# Nanobody mutations at the surface of a DUF4440 protein

The target is a DUF4440 domain-containing protein from Cystobacterineae.

Target sequence, possibly a single domain: MVEDFHKRIRWKDFRGAARHLVPERREAFLRARAELHDERDLTISDFEVLDAQLTADGMRAFVTTRLQWMRLPSPSEQTATVTEEYLYVQQEKTWQLERMLDGPFAGELP

Starting nanobody, numbered sequentially along the chain: QVQLQESGGGLVQAGGSLRLSCAASGSSISGLVMGWYRQAPGKQREFVAISLLGGTIYAGSVKGRFTISRDNAKNTVYLQMNSLEPEDTAVYYCNVLAGRREYWGQGTQVTVSA

Predicted complex (target, then binder):
């Protein structure tokens, strides 16, 4: 789930990546990819999972990931350690990304 | 009142493999979140792998080399460690979330020689 989301972003399969988001985030996420021209301008250089912790009820996961990316016109590669918050959706028996406050999508997944 | 006992550690040469076991008692592990962590001398305990409902998560440093699995009938979680490197040397601990509490095993030593 975590790895597939990041791999699809790296492959610029943004529609496939959006299926990992909670439903209410999907349309806005896809709009932002188009508005920023990310199929052209965003390059994900690397991602690495550093930690994962769950809430005591086991229904929410906090995954700490180190991301490296570049988004043109900036010539600099960016690095951030981000916390990705996943919610277990019992109806679908899947983990879905609800929140990510830093990284290349900062401000899009509050 | 969950008790966890790790086993399967030992000395192995670089490139080798080990399989760790974590036997649970006091509760069924079916449906529970279970994981593996490790602590090298002088370092903080670090995440290795976690088994969730619907998936697994691995630390980037072990992805592709280590595999977490479980056998609910034996009430046991495993860590298959392949392509071991000296940097994998640590005490390995399993844990479980049960009843809104976190339970830890005593640990098993893994030593990887060059």
């Amino acid at each position: 789930m975590v790895e597939d989301f990041h791999k699809r972003i790296r492959w610029k399969d943004f529609r496939g990546a959006a299926r990992h988001l909670v439903p209410e985030r999907r349309e806005a996420f896809l709009r932002a990819r188009a508005e920023l021209h990310d199929e052209r301008d965003l390059t994900i250089s690397d991602f690495e999972v550093l930690d994962a912790q769950l809430t005591a009820d086991g229904m929410r996961a906090f995954v700490t990931t180190r991301l490296q990316w570049m988004r043109l016109p900036s010539p600099s590669e960016q690095t951030a350690t981000v916390t990705e918050e996943y919610l277990y959706v019992q109806q679908e028996k899947t983990w879905q990304l609800e929140r990510m406050l830093d990284g290349p999508f900062a401000g899009e997944l509050p | 009142q969950v008790q966890l006992q790790e086993s399967g550690g030992g000395l192995v040469q670089a490139g080798g493999s080990l399989r760790l076991s974590c036997a649970a008692s006091g509760s069924s592990i079916s449906g529970l979140v279970m994981g593996w962590y490790r602590q090298a001398p002088g370092k903080q305990r670090e995440f290795v792998a976690i088994s969730l409902l619907g998936g697994t998560i691995y630390a980037g440093s072990v992805k592709g080399r280590f595999t977490i699995s479980r056998d609910n009938a034996k009430n046991t979680v495993y860590l298959q460690m392949n392509s071991l490197e000296p940097e994998d040397t640590a005490v390995y601990y399993c844990n479980v979330l049960a009843g809104r509490r976190e339970y830890w095993g005593q640990g098993t030593q893994v030593t990887v020689s060059a």

All structures and binding outcomes here are predictions, with no experimental measurements behind them.

## CDR3 and CDR2 around target Leu54

The first variant, L97H/R100K, changed two CDR3 residues: Leu97, which lay against target Leu54, and Arg100, which touched target Ala56. The predicted verdict was stabilizing for binding, and the variant became the baseline. His97 kept the Leu54 contact, reached target Gly58 and hydrogen-bonded to the backbone of target Thr55. Lys100 met target Asp57, while binder Ile57 lost target Met1 and Ala52. Histidine can both pack and form hydrogen bonds, which may suit this strand-to-loop junction, but neither mutation was tested alone.

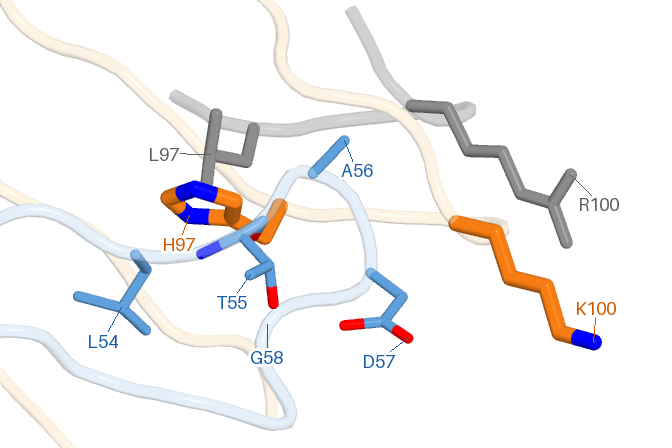
L97H/R100K beside target residues Leu54 to Gly58, with old side chains in gray, new ones in orange and the target in blue. Throughout, dashed lines are the polar contacts of just the one model drawn; a bond that most other predictions lack is treated as absent in the text.

I50L altered a CDR2 residue that also rested on target Leu54. This variant was predicted to bind more tightly and became the baseline. Leu50 kept that contact, although binder Leu52 lost Leu54 and binder Leu53 lost its backbone hydrogen bond to target Trp95. Leucine's branching may fit better here, but the contacts do not explain the gain.

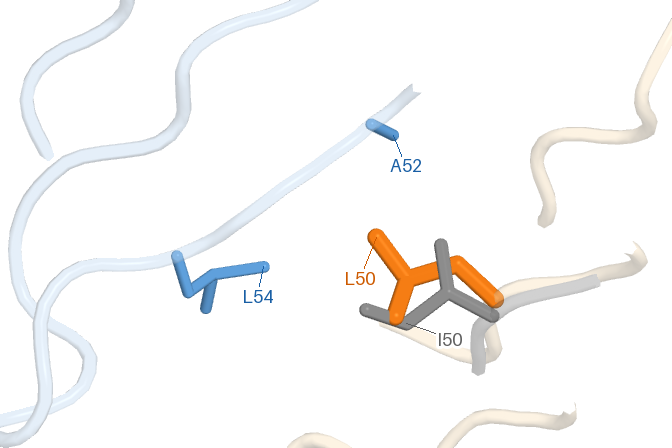
I50L with target Ala52 and Leu54.

H97L/K100L replaced His97, now touching target Leu54, Ala56 and Gly58 and bonded to the Thr55 backbone, along with Lys100, next to target Asp57. The substitutions sharply reduced predicted affinity and were dropped. No reliable binding mode emerged. Leucine cannot make histidine's side-chain hydrogen bond or complement an aspartate, yet the starting design had accommodated Leu97, so that residue alone is an incomplete explanation.

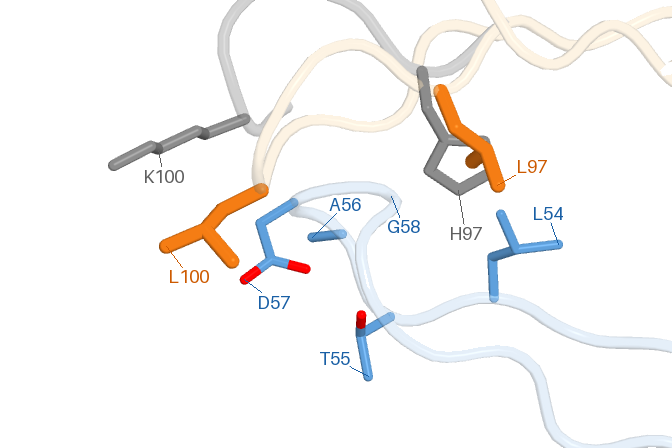
H97L/K100L laid onto the baseline pose, with target residues Leu54 to Gly58.

Y58W/H97Q changed the same histidine together with CDR2 Tyr58, which only grazed target Val49. When the pair was introduced, predicted binding was greatly weakened, and the baseline stood. The variant could not be placed on the target with confidence. Glutamine can hydrogen-bond but lacks a flat ring, which may have mattered, as may the bulk of Trp58.

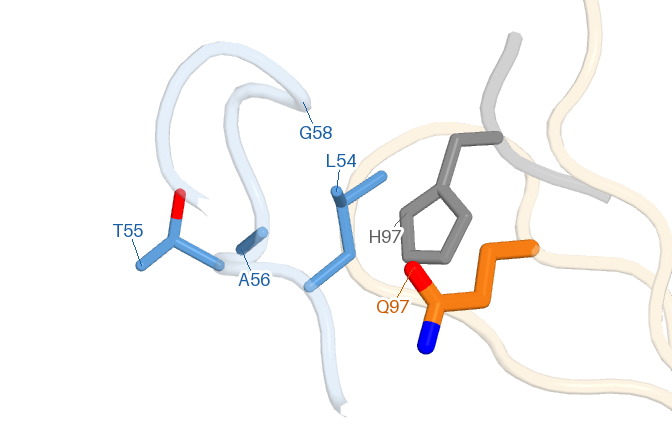
H97Q with target Leu54, Thr55, Ala56 and Gly58.

## CDR2 near target Tyr88 and Trp95, and the CDR3 edge

L52E/E102K replaced Leu52, which sat against target Met1 and Trp95, and Glu102, in slight contact with target Ala56. Against the baseline, the computed outcome was strongly negative, and the pair was discarded. Again the binding mode was uncertain. Placing a carboxylate between hydrophobic side chains was probably costly, though the charge reversal at binder position 102 could have contributed.

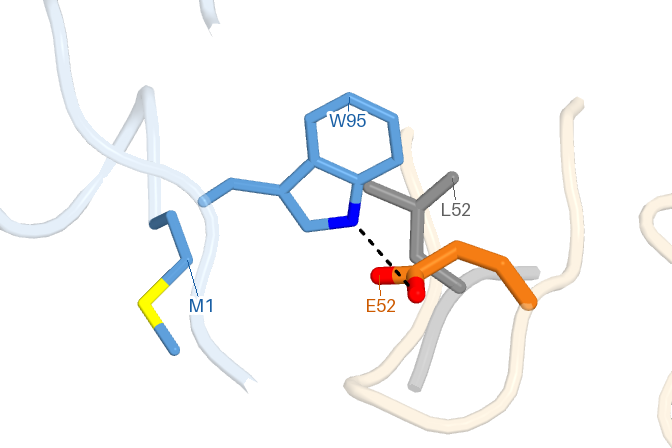
L52E with target Met1 and Trp95.

L53I changed the CDR2 leucine that leaned on target Tyr88. It improved predicted affinity and was carried forward. Ile53 retained Tyr88 and regained the backbone hydrogen bond to target Trp95. A side chain that branches close to the backbone restricts its conformation, which may have helped position the loop.

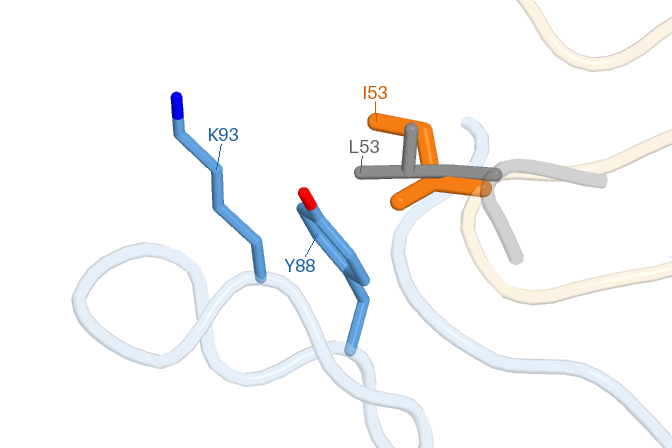
L53I with target Tyr88 and Lys93.

I53T/E102P replaced that isoleucine, with its Tyr88 contact and Trp95 bond, and Glu102, still at the fringe of target Ala56. The pair was predicted to stabilize binding and became the baseline. Thr53 lost the hydrogen bond but touched both target Tyr88 and Lys93, and Pro102 settled against Ala56. Threonine keeps the branching while offering a more polar surface to the lysine, and proline may stiffen CDR3. Either could account for the gain.

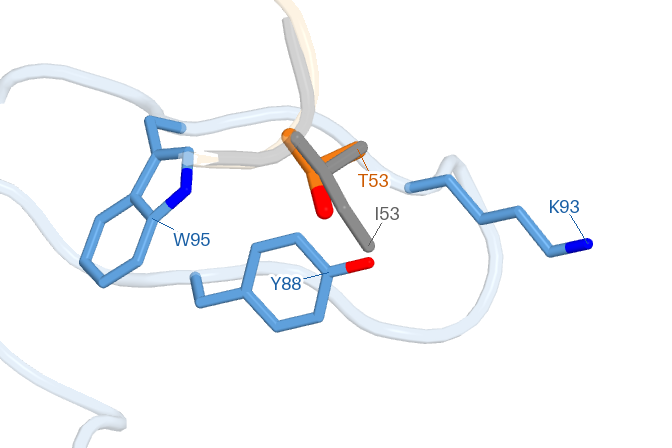
I53T with target Tyr88, Lys93 and Trp95.

L50E/K100Y altered Leu50, against target Leu54, and Lys100, now only brushing target Ala56 and Asp57. The variant was expected to bind far less tightly and was not kept. It yielded no dependable pose. Glu50 would put a charge beside a hydrophobic side chain, a plausible cause, although Tyr100 also added a ring and removed a positive charge near Asp57.

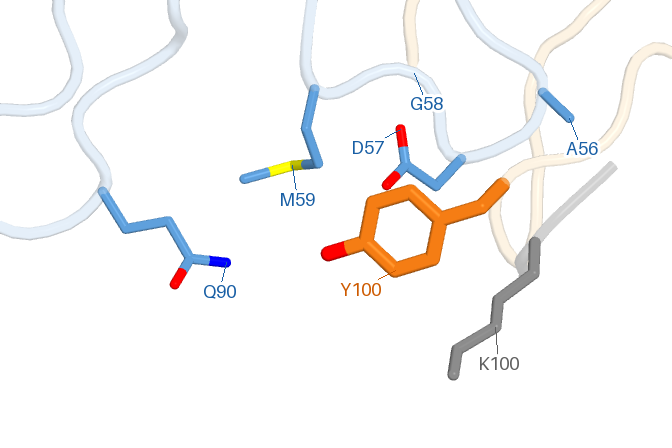
K100Y laid onto the baseline pose, with target Ala56, Asp57, Gly58, Met59 and Gln90.

T53L restored the original residue where Thr53 touched target Tyr88 and Lys93. The substitution reduced predicted affinity, so threonine stayed. Leu53 held Tyr88 but lost Lys93. This single mutation showed that threonine was favored over leucine here, perhaps because it engaged both target residues.

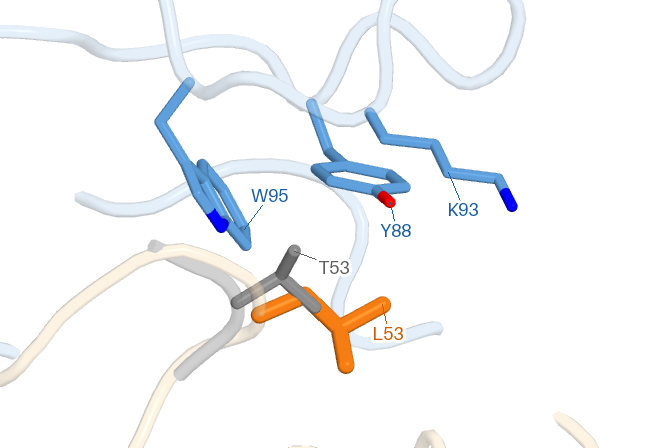
T53L with target Tyr88, Lys93 and Trp95.

T53Q put a longer polar side chain in place of the same threonine, beside target Tyr88 and Lys93. Predicted binding was left essentially unchanged, and the baseline remained. Gln53 preserved both contacts. Branching near the backbone was thus apparently dispensable when a polar residue reached both partners.

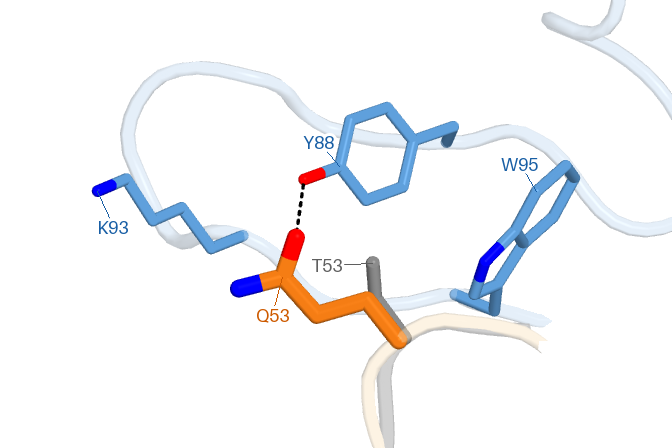
T53Q with target Tyr88, Lys93 and Trp95.

T53G/K100R removed the side chain facing target Tyr88 and Lys93 and restored arginine where Lys100 skimmed target Ala56 and Asp57. The computed outcome was negative for binding, and the variant was set aside. Gly53 lost both partners and only grazed target Trp95, while Arg100 rested against Asp57. Lost packing and a looser CDR2 seem the likelier causes, but the mutations were not separated.

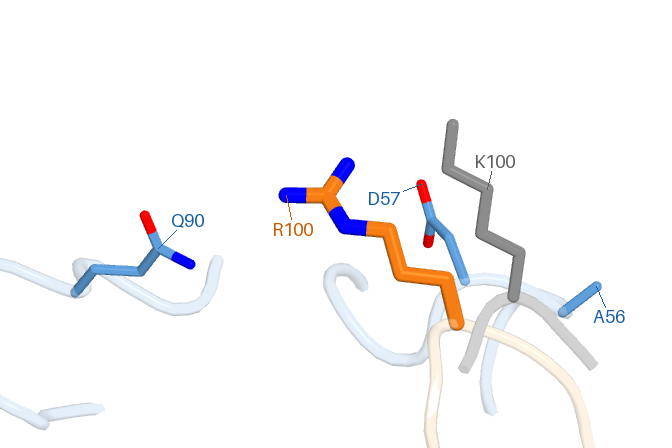
K100R with target Ala56, Asp57 and Gln90.

## The hydrophobic contacts and their margins

L50W/R101S changed Leu50, on target Leu54, and CDR3 Arg101, whose backbone hydrogen-bonded to that of target Ala56. The pair weakened predicted affinity and was not adopted. Trp50 spread across target Ala52, Gln53, Leu54 and Ala61, and Ser101 kept the backbone bond. Binder Ile57 gained target Met1, but His97 lost target Gly58. The large ring may have shifted its neighbors, or the arginine side chain may have mattered. Broader contact did not mean better predicted binding.

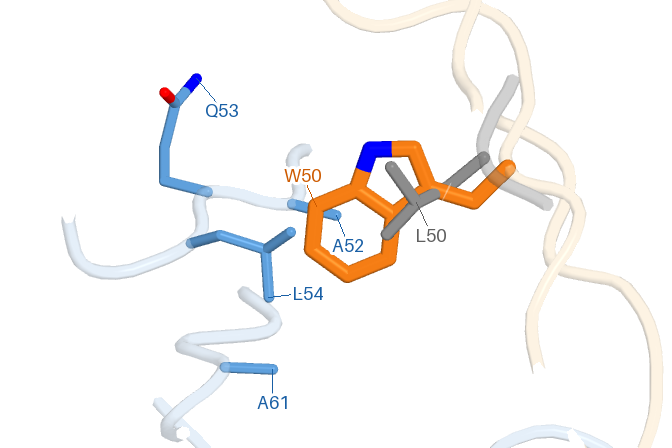
L50W with target Ala52, Gln53, Leu54 and Ala61.

L52V/P102F shortened Leu52, against target Met1 and Trp95, and enlarged Pro102, against target Ala56. The predicted verdict was strongly destabilizing, leaving the baseline in place. Val52 kept both partners, Phe102 reached target Leu54, Thr55 and Ala56, and binder Ile57 gained target Met1 and Ala52. However, Leu50 lost Leu54, and His97 lost both Gly58 and its bond to Thr55. Phenylalanine may have crowded these binder residues out, though valine's shorter reach could also have shifted the pose.

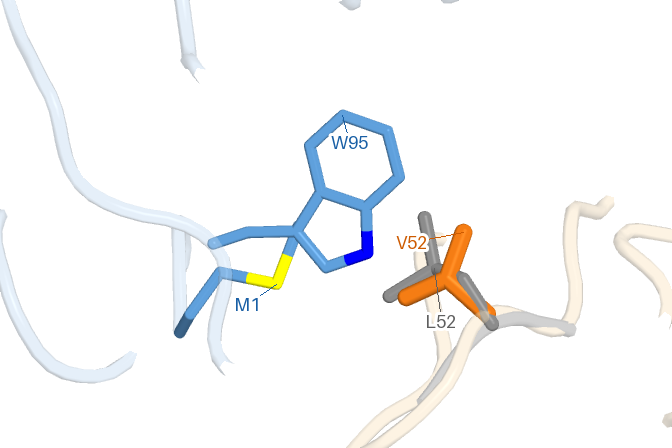
L52V with target Met1 and Trp95.

L52F/T53W placed aromatic rings at Leu52, which touched target Met1 and Trp95, and Thr53, which touched target Tyr88 and Lys93. The variant was predicted to bind much less tightly and was dropped. Phe52 retained its partners, but Trp53 kept only Lys93, and binder Ile57 lost target Val2. Two adjacent rings were probably too bulky for this part of the interface.

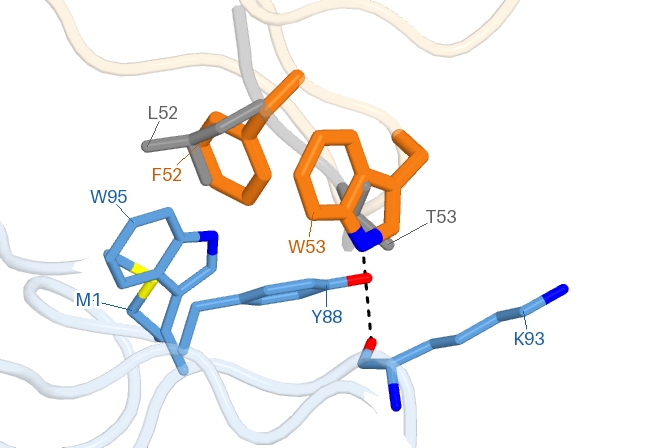
L52F/T53W with target Met1, Tyr88, Lys93 and Trp95.

Y58D/G99R changed Tyr58, at the margin of target Val49, and CDR3 Gly99, which had no persistent target contact. The substitutions were neutral for predicted affinity and were not carried forward. Asp58 still only brushed Val49, and Arg99 found no steady partner. Both positions probably faced enough solvent to tolerate a charge.

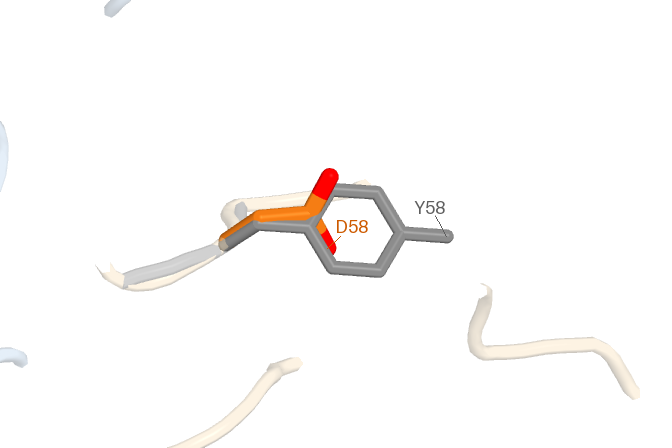
Y58D, with no target residue close enough to be drawn.

P102V replaced the proline resting on target Ala56. With valine introduced, predicted binding was about the same, so proline was retained. Val102 kept the contact. Binder Thr53 gained a backbone hydrogen bond to target Trp95, while Arg101 lost its backbone bond to Ala56. A compact nonpolar side chain seemed sufficient, without proline's rigidity.

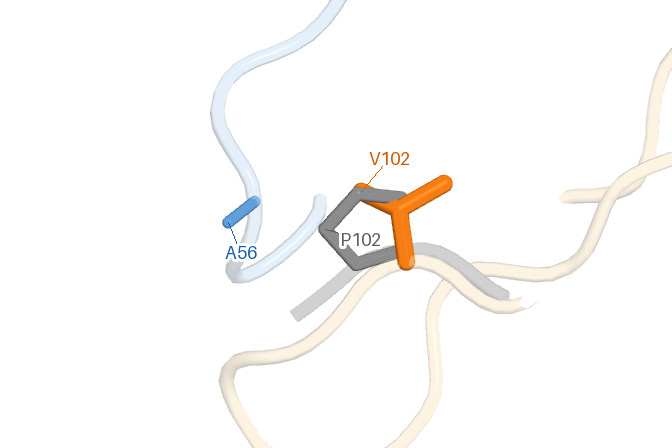
P102V with target Ala56.

## The interface as a whole

The best design carried I50L/L53T/L97H/R100K/E102P. It was predicted to bind far better than the starting nanobody, with a confidently modelled interface.

Its sequence: QVQLQESGGGLVQAGGSLRLSCAASGSSISGLVMGWYRQAPGKQREFVALSLTGGTIYAGSVKGRFTISRDNAKNTVYLQMNSLEPEDTAVYYCNVHAGKRPYWGQGTQVTVSA

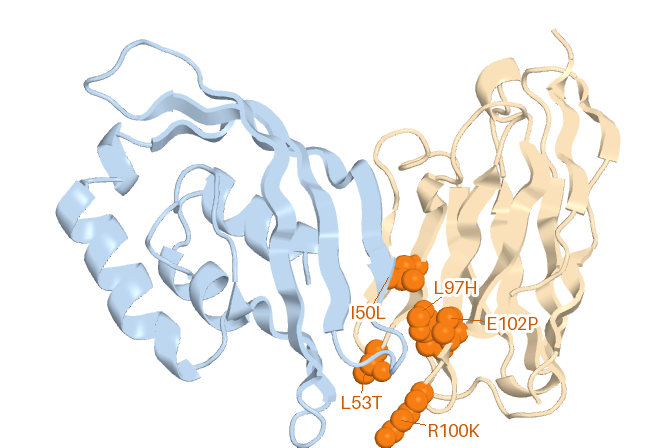
The final complex, with the target in pale blue, the binder in pale orange and side chains that differ from the start as orange spheres.

The predictions favored a binder that surrounded target Leu54 with Val33, Leu50 and His97, with the histidine also hydrogen-bonding to the backbone of target Thr55 and Ala56. Binder Arg101 added a backbone bond to Ala56, and a compact proline or valine suited position 102. In CDR2, they favored leucine at 52 against target Met1 and Trp95, and a modest polar residue at 53, threonine or glutamine, against target Tyr88 and Lys93.

Unmutated binder residues supported the rest. Phe47 covered target Val49, Asp51 and Ala52, and Ile57 touched target Val2 and Val49. Tyr37 and Gly60 bonded to the backbone of target Ala52 and Val49, respectively, and Lys63 formed a salt bridge with target Glu3.

The predictions disfavored variants that put acidic residues at binder positions 50 or 52, added large rings at 50, 52, 53 or 102, replaced His97, or removed the positive charge at 100. These warnings came from paired mutations, so individual blame remained uncertain. Overall, this target appeared to favor snug, moderately sized side chains, nonpolar against its hydrophobic patches and polar at their edges.